Side-chain changes in a minibinder for ribosome-recycling factor

The target is ribosome-recycling factor from the Parcubacteria group, a protein that helps free bacterial ribosomes for reuse after translation. The site is a helical surface rich in lysine, arginine and acidic residues, with a phenylalanine among them. The binder has 71 residues and meets this surface with its first helix and the loop that follows. All structures and changes in binding described here are computed predictions, not laboratory observations.

Target sequence: MSVIDDHSAEFQQAVDHLKKELSSIRTGRAHTALVEGLQVEAYGTAQELKNLASITVSDPRTLRIEPWDASIVSAIEKAIQESDIGINPAVDGKVIRLAMPQMTEETRKELIKSIGRKVEEARIAVRNVRDQVKKEIERMEKAKELTEDDRFELVESLDKRVADVNKTIETLGKEKEQQVSTV

Starting binder sequence: MTPKEIKKYNAAIKSIIPEVEPAEFDAQSAFNMLKYRKDSESPEAQAEMAELEAEIAVYEARIAELEAMLQ

In silico complex, binder last:
């Protein structure tokens, strides 16, 4: 097990921290999880919306809810109105639509900047881990625990590991920016 | 040059790059933090970013020069 492998958890911690930070950024995109667990009084009992209706994303900001039974449209509408989701349902025959508010251009710019800051913080964290590993490699060579050739191979492997981690960080940021840009 | 001599020469060149890279990283981080500030479009922030871009270009040119020396 190499000195690089000994620090694998620290590299992963930087990635996991970024994932957590990005997940806290709400984009206003429609997703079925927003309403799947909503309690609806139908047929004399409270049931989850996912059991009573087909829930789909019809466009990036709109949920489409089609009850299996047209008779419960009003019950579902009422449950949504009484919920803390804060969105008025629009009923069109048997179909209920939830339109997420459109994000202002100013808010979009601010979210993209926030994503950029979180990505940069992750890059700094990865560099700190790389610097720790590099110092340990240099100490091992000074102590003659490594040959000069061993040191160069380890540094090359370290650089490859850092590039892979940074690529992951870049991808996470770009995916989140894409979500913000397309909503 | 022999394979051993090439390896030693390249190692010497590669040992110089890490002396430049910390300054480049710091300048890039400063640039990115300005870019992501609320007031990034202010004249003061834009002027500072331009200075950092010029500084980064100097460091990148030095690293590229060193990399071009590799055999």
């Amino acid at each position: 097990m190499s000195v690089i492998d000994d620090h694998s958890a620290e590299f992963q911690q930087a990635v996991d921290h970024l994932k957590k930070e990005l997940s806290s950024i709400r984009t206003g995109r429609a997703h079925t999880a927003l309403v799947e667990g909503l309690q609806v009084e139908a047929y004399g009992t409270a049931q989850e919306l996912k059991n009573l209706a087909s829930i789909t994303v019809s466009d990036p900001r709109t949920l489409r809810i089609e009850p299996w039974d047209a008779s419960i449209v009003s019950a579902i509408e009422k449950a949504i109105q009484e919920s803390d989701i804060g969105i008025n349902p629009a009923v069109d025959g048997k179909v209920i639509r939830l339109a997420m508010p459109q994000m202002t251009e100013e808010t979009r710019k601010e979210l993209i900047k926030s994503i950029g800051r979180k990505v940069e913080e992750a890059r700094i964290a990865v560099r700190n881990v790389r610097d720790q590993v590099k110092k340990e490699i240099e100490r091992m060579e000074k102590a003659k625990e490594l040959t000069e050739d061993d040191r160069f191979e380890l540094v090359e492997s370290l650089d490859k590991r850092v590039a892979d981690v940074n690529k992951t960080i870049e991808t996470l940021g770009k995916e989140k920016e894409q979500q913000v840009s397309t909503v | 040059m022999t394979p051993k001599e090439i390896k030693k020469y390249n190692a010497a060149i590669k040992s110089i790059i890490p002396e430049v890279e910390p300054a480049e990283f710091d300048a890039q981080s400063a640039f990115n933090m300005l870019k992501y500030r609320k007031d990034s479009e202010s004249p003061e922030a834009q002027a500072e970013m331009a200075e950092l871009e010029a500084e980064i270009a100097v460091y990148e040119a030095r690293i590229a020069e060193l990399e071009a020396m590799l055999q």

Each variant is made from, and compared with, the current lead, meaning the best design so far.

1. Binder Pro22, in the first helix, only grazes target Arg127. If you change proline 22 to glutamine, what outcome would you anticipate? Essentially no change in predicted binding, so the starting design remains the current lead. Gln22 forms a hydrogen bond to Arg127, but binder Glu21 loses its salt bridge to target Arg130. The gain and the loss may cancel.

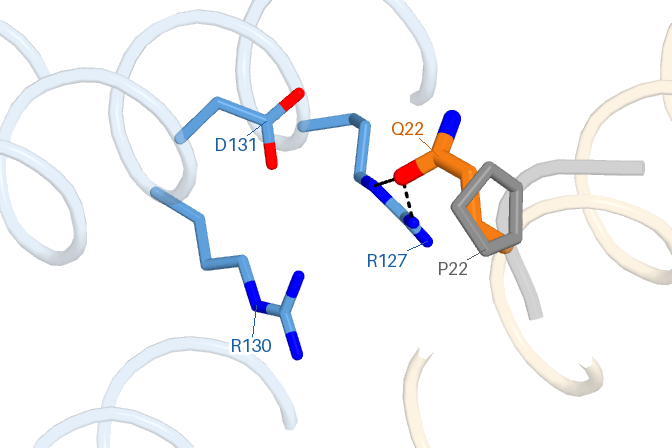
Proline 22 to glutamine near target Arg127, Arg130 and Asp131, with the old side chain gray, the new one orange and target residues blue. In every panel, a dashed line is a polar contact in that particular model; the text goes by what most predictions agree on, which may be fewer bonds.

2. Binder Met33, further along the helix, rests against target Glu120. Is changing methionine 33 to lysine likely to strengthen binding? Yes, the prediction improves, and Lys33 is carried forward. The lysine only brushes target Ile124, while binder Phe25 gains packing against target Arg123. A positive charge may suit the acidic surroundings of Glu120, although no salt bridge appears.

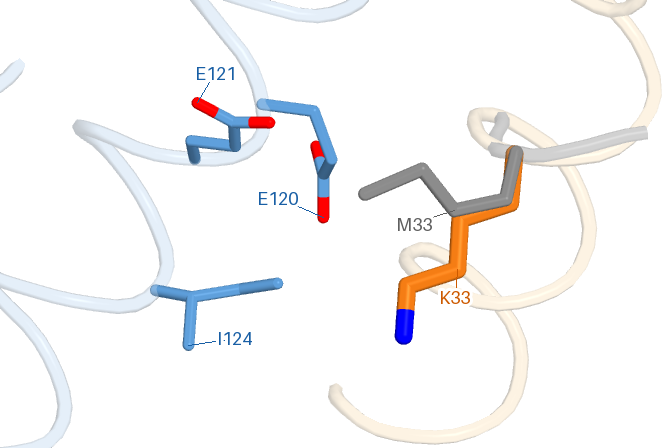
Methionine 33 to lysine, with target Glu120, Glu121 and Ile124.

3. Binder Phe25, in the middle of the interface, lies against target Arg123 and Arg127. Does changing phenylalanine 25 to glutamine give tighter or looser binding than the current lead? Far looser, by prediction, so Phe25 stays. The variant cannot be placed reliably on the target. A flat ring can cover the long arginine side chains, and a smaller, polar amide probably cannot supply that surface.

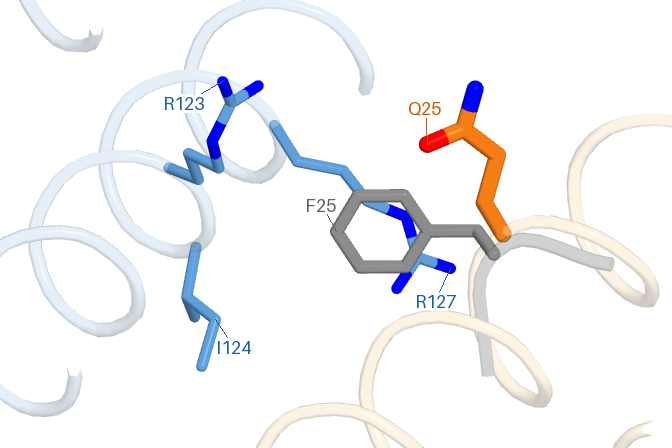
Phenylalanine 25 to glutamine, with target Arg123, Ile124 and Arg127.

4. Binder Lys7, near the start of the helix, forms a salt bridge with target Asp149. What would you expect from changing lysine 7 to tyrosine? A steep decline in predicted binding, and the change is dropped. No dependable bound arrangement emerges. A neutral ring cannot pair charges with the aspartate, which suggests that the salt bridge helps secure this end of the helix.

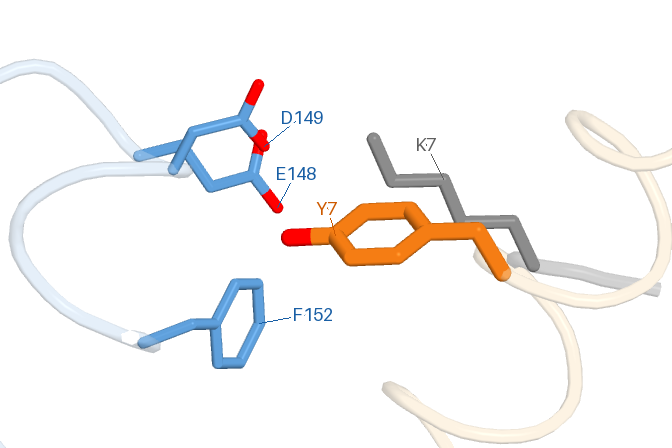
Lysine 7 to tyrosine, laid onto the earlier design's pose, with target Glu148, Asp149 and Phe152.

5. Binder Phe25 still sits against target Arg123 and Arg127. Is changing phenylalanine 25 to tyrosine likely to strengthen binding? No, it is predicted to weaken it greatly, and the current lead stands. The variant's position on the target is uncertain. Tyrosine adds only a hydroxyl group, so the ring tip may lack room or a partner for a polar atom.

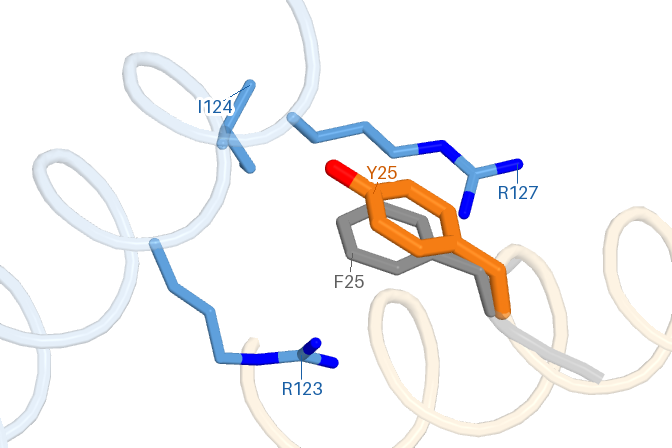
Phenylalanine 25 to tyrosine, laid onto the earlier design's pose, with target Arg123, Ile124 and Arg127.

6. Binder Tyr36, at the end of the helix, nestles against target Lys113, Gly116 and Arg117, with a backbone hydrogen bond to Arg117. Would changing tyrosine 36 to proline tighten or loosen binding? It loosens predicted binding sharply, so Tyr36 is kept. The model finds no convincing complex. Proline removes the broad ring and may also distort the last turn of the helix.

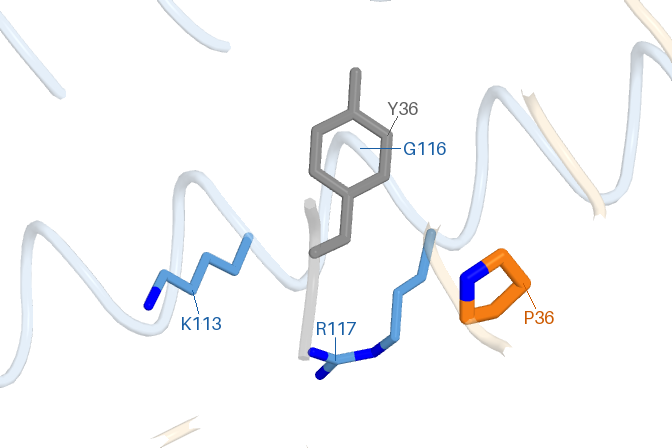
Tyrosine 36 to proline, laid onto the earlier design's pose, with target Lys113, Gly116 and Arg117.

7. Binder Pro18, within the helix, makes only glancing contact with target Lys134. If you try proline 18 to alanine, what do you anticipate? A predicted improvement, and Ala18 joins Lys33 in the current lead. Alanine touches Lys134 just as lightly, so the contacts do not explain the gain. It may steady the helix by restoring the backbone hydrogen bond that proline cannot donate, though replacing Pro22 brings no net benefit.

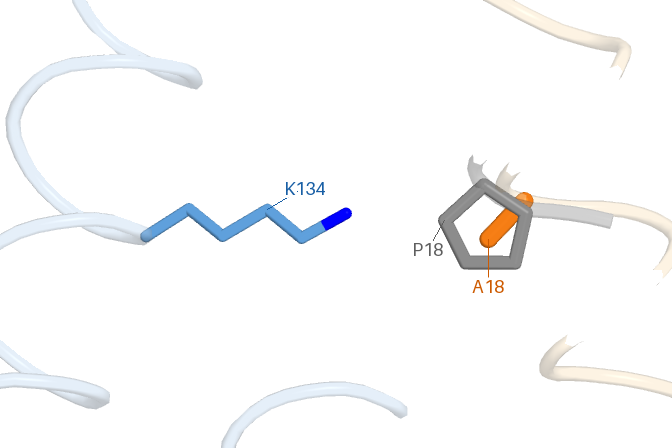
Proline 18 to alanine, with target Lys134.

8. Binder Tyr36 continues to cover target Lys113, Gly116 and Arg117. Is changing tyrosine 36 to threonine likely to help? No, computed binding is much weaker, and the change is set aside. There is no trustworthy placement to inspect. Glycine has no side chain, so Gly116 probably leaves a shallow hollow that a ring can fill and a short, branched threonine cannot.

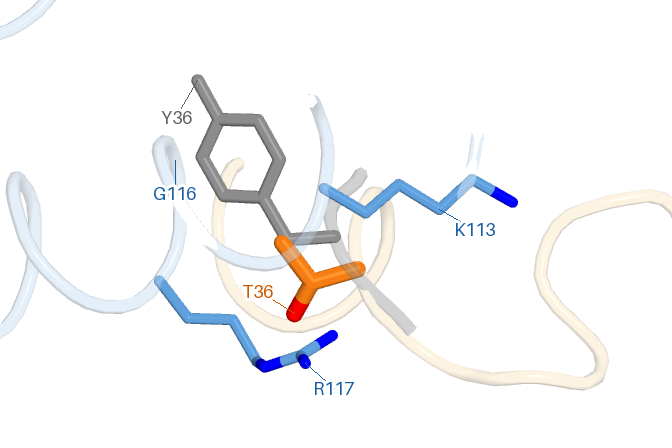
Tyrosine 36 to threonine, laid onto the earlier design's pose, with target Lys113, Gly116 and Arg117.

9. Binder Ala11, a helical turn from Lys7, touches target Phe152. Does changing alanine 11 to arginine make the binder hold more tightly or more loosely? More tightly, the model predicts, and this variant becomes the current lead. Arg11 lies against target Phe152 and Asp149 and forms a salt bridge with the aspartate. Its length probably lets it keep the packing while delivering a complementary charge.

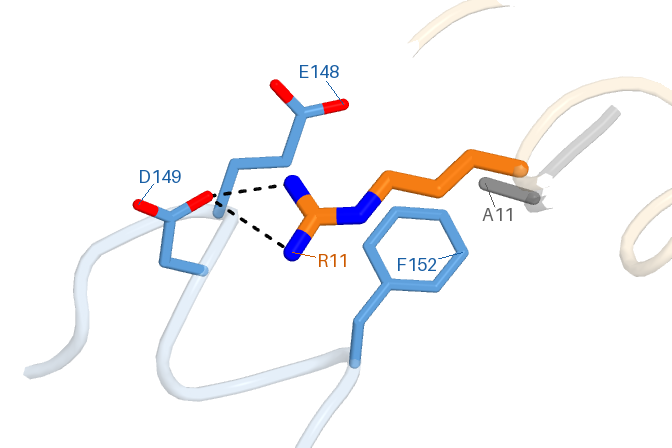
Alanine 11 to arginine, with target Glu148, Asp149 and Phe152.

10. With Ala18 and Arg11 in place, binder Phe25 still meets target Arg123 and Arg127. What would you now expect from phenylalanine 25 to tyrosine? Again a large predicted decline, so phenylalanine stays. This time the contacts can be read: Tyr25 keeps its packing with Arg127 but loses that with Arg123. The hydroxyl may force the ring into a less favorable position.

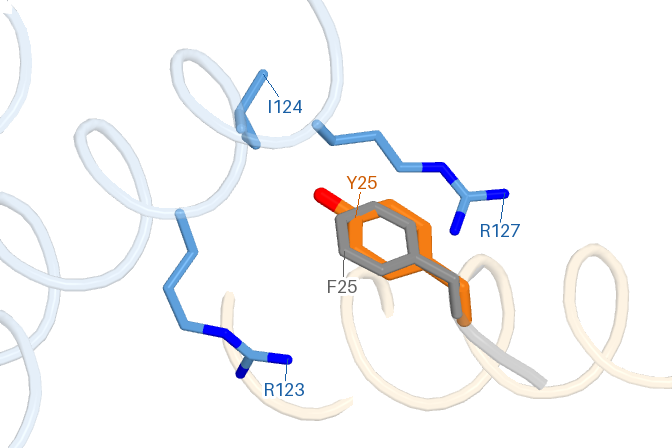
Phenylalanine 25 to tyrosine, with target Arg123, Ile124 and Arg127.

11. Binder Glu21, midway along the helix, now forms salt bridges with target Arg127 and Arg130. Is changing glutamate 21 to tyrosine likely to strengthen binding? No, predicted binding falls steeply, and Glu21 is retained. Tyr21 finds no lasting target contact, the binder shifts, and its Gln28 comes to rest against target Arg123. The negative charge probably helps align the helix on this basic patch.

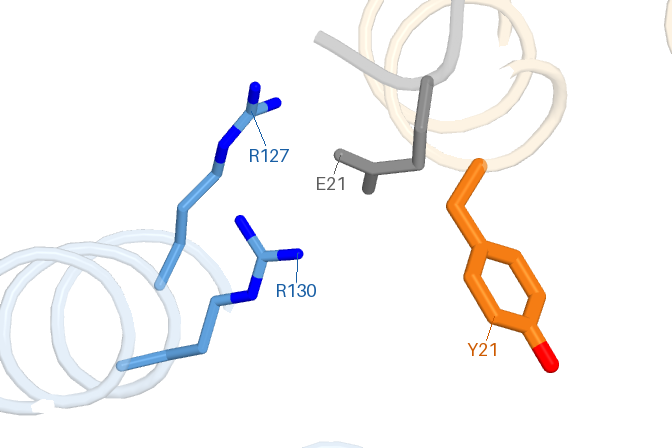
Glutamate 21 to tyrosine, with target Arg127 and Arg130.

12. Binder Tyr36 contacts target Gly116 and the positively charged Lys113 and Arg117. Would changing tyrosine 36 to aspartate give tighter or looser binding? Much looser in the prediction, leaving the current lead as it is. The variant has no well-defined place on the target. An opposite charge on so short a side chain apparently cannot make up for the ring's packing.

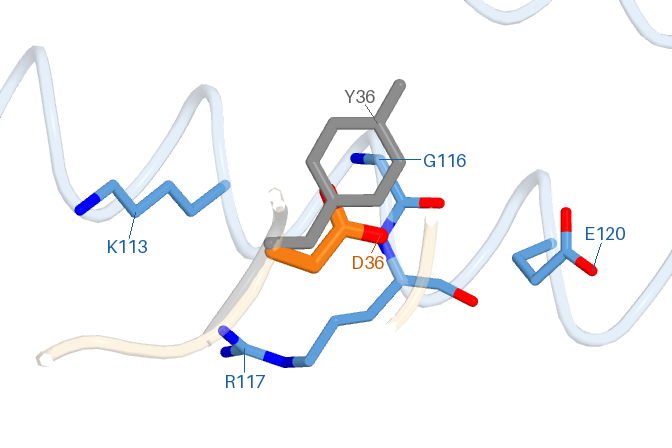
Tyrosine 36 to aspartate, laid onto the earlier design's pose, with target Lys113, Gly116, Arg117 and Glu120.

13. Binder Gln28, about a turn beyond Phe25, just skims target Arg123. What outcome would you anticipate from glutamine 28 to tryptophan? A large drop in predicted binding, and the change is discarded. Trp28 makes no consistent contact with the target, although binder Phe25 gains packing against target Ile124. The bulky ring may fit poorly here, but the contacts do not account for so large a loss.

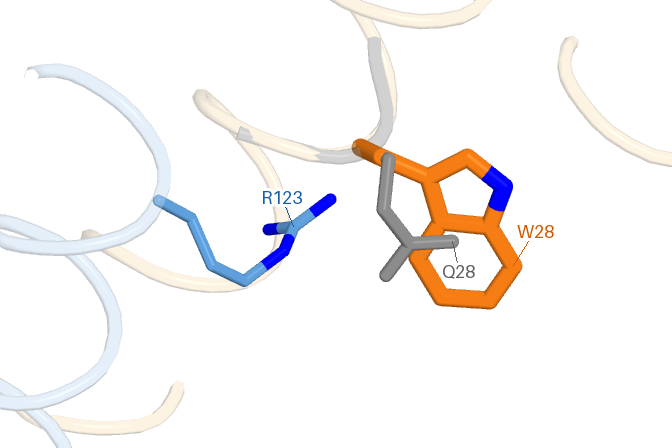
Glutamine 28 to tryptophan, with target Arg123.

14. Binder Tyr36 remains seated on target Lys113, Gly116 and Arg117. Is changing tyrosine 36 to glutamate likely to improve binding? No, it is predicted to be far weaker, and tyrosine stays. The complex cannot be modelled with confidence. Glutamate reaches further than aspartate, yet the result resembles those for aspartate, threonine and proline, pointing to loss of the ring as the likely shared cause.

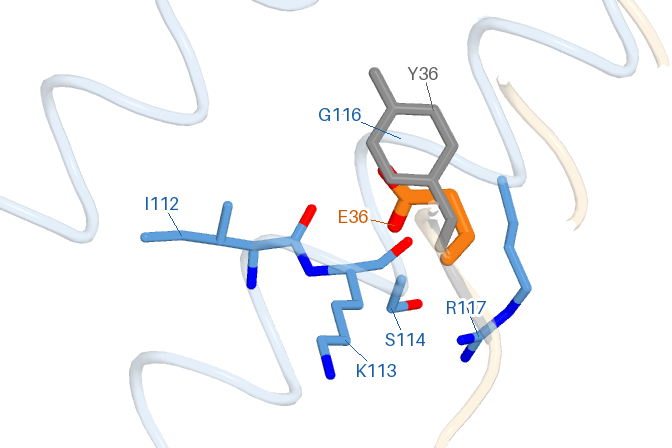
Tyrosine 36 to glutamate, laid onto the earlier design's pose, with target Ile112, Lys113, Ser114, Gly116 and Arg117.

15. Binder Arg11 lies along target Phe152 and Asp149, pairing charges with the latter. Does changing arginine 11 to methionine give tighter or looser binding than the current lead? Looser, by prediction, so Arg11 is kept. Met11 rests against target Phe152 and Glu148, but the salt bridge is gone. Alanine and methionine both touch Phe152 and both trail arginine, which suggests that the charge gives arginine its advantage.

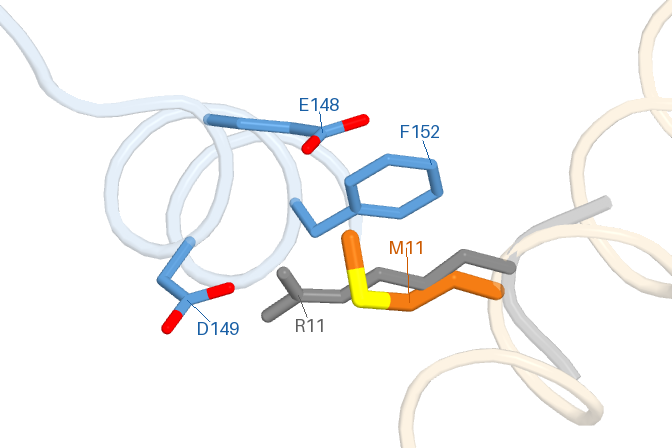
Arginine 11 to methionine, with target Glu148, Asp149 and Phe152.

The best design overall is variant 9, which combines methionine 33 to lysine, proline 18 to alanine and alanine 11 to arginine. It is predicted to bind far better than the starting design, and its interface is modelled with confidence.

Final binder sequence: MTPKEIKKYNRAIKSIIAEVEPAEFDAQSAFNKLKYRKDSESPEAQAEMAELEAEIAVYEARIAELEAMLQ

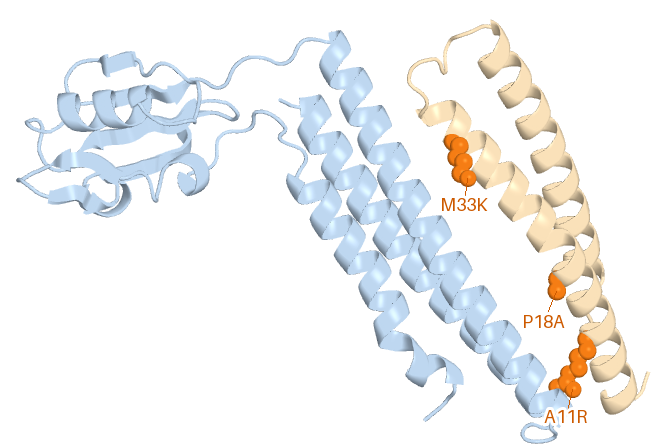
The whole final complex, with the target pale blue, the binder pale orange and the side chains that differ from the start as orange spheres.

Against this target, the predictions favor a helix that matches charges patch by patch and lays aromatic rings on the long basic side chains. Positive residues at binder positions 7 and 11 pair with target Asp149, and Arg11 also covers target Phe152. A negative residue at binder position 21 meets target Arg127 and Arg130. Binder position 25 favors phenylalanine against target Arg123 and Arg127, while position 36 favors tyrosine over target Lys113, Gly116 and Arg117.

Binder Ser29 and Asn32 form hydrogen bonds to target Glu120, and Ser40 and the backbone contacts of Arg37 and Lys38 tie the binder's loop to target Lys113, though no variant tests these positions. Where the binder makes little contact, the predictions prefer alanine to proline at position 18 and lysine to methionine at position 33. They argue against trading the charges at 7, 11 or 21 for neutral side chains, putting glutamine or even tyrosine at 25, placing tryptophan at 28, or replacing the ring at 36 with a small or acidic residue.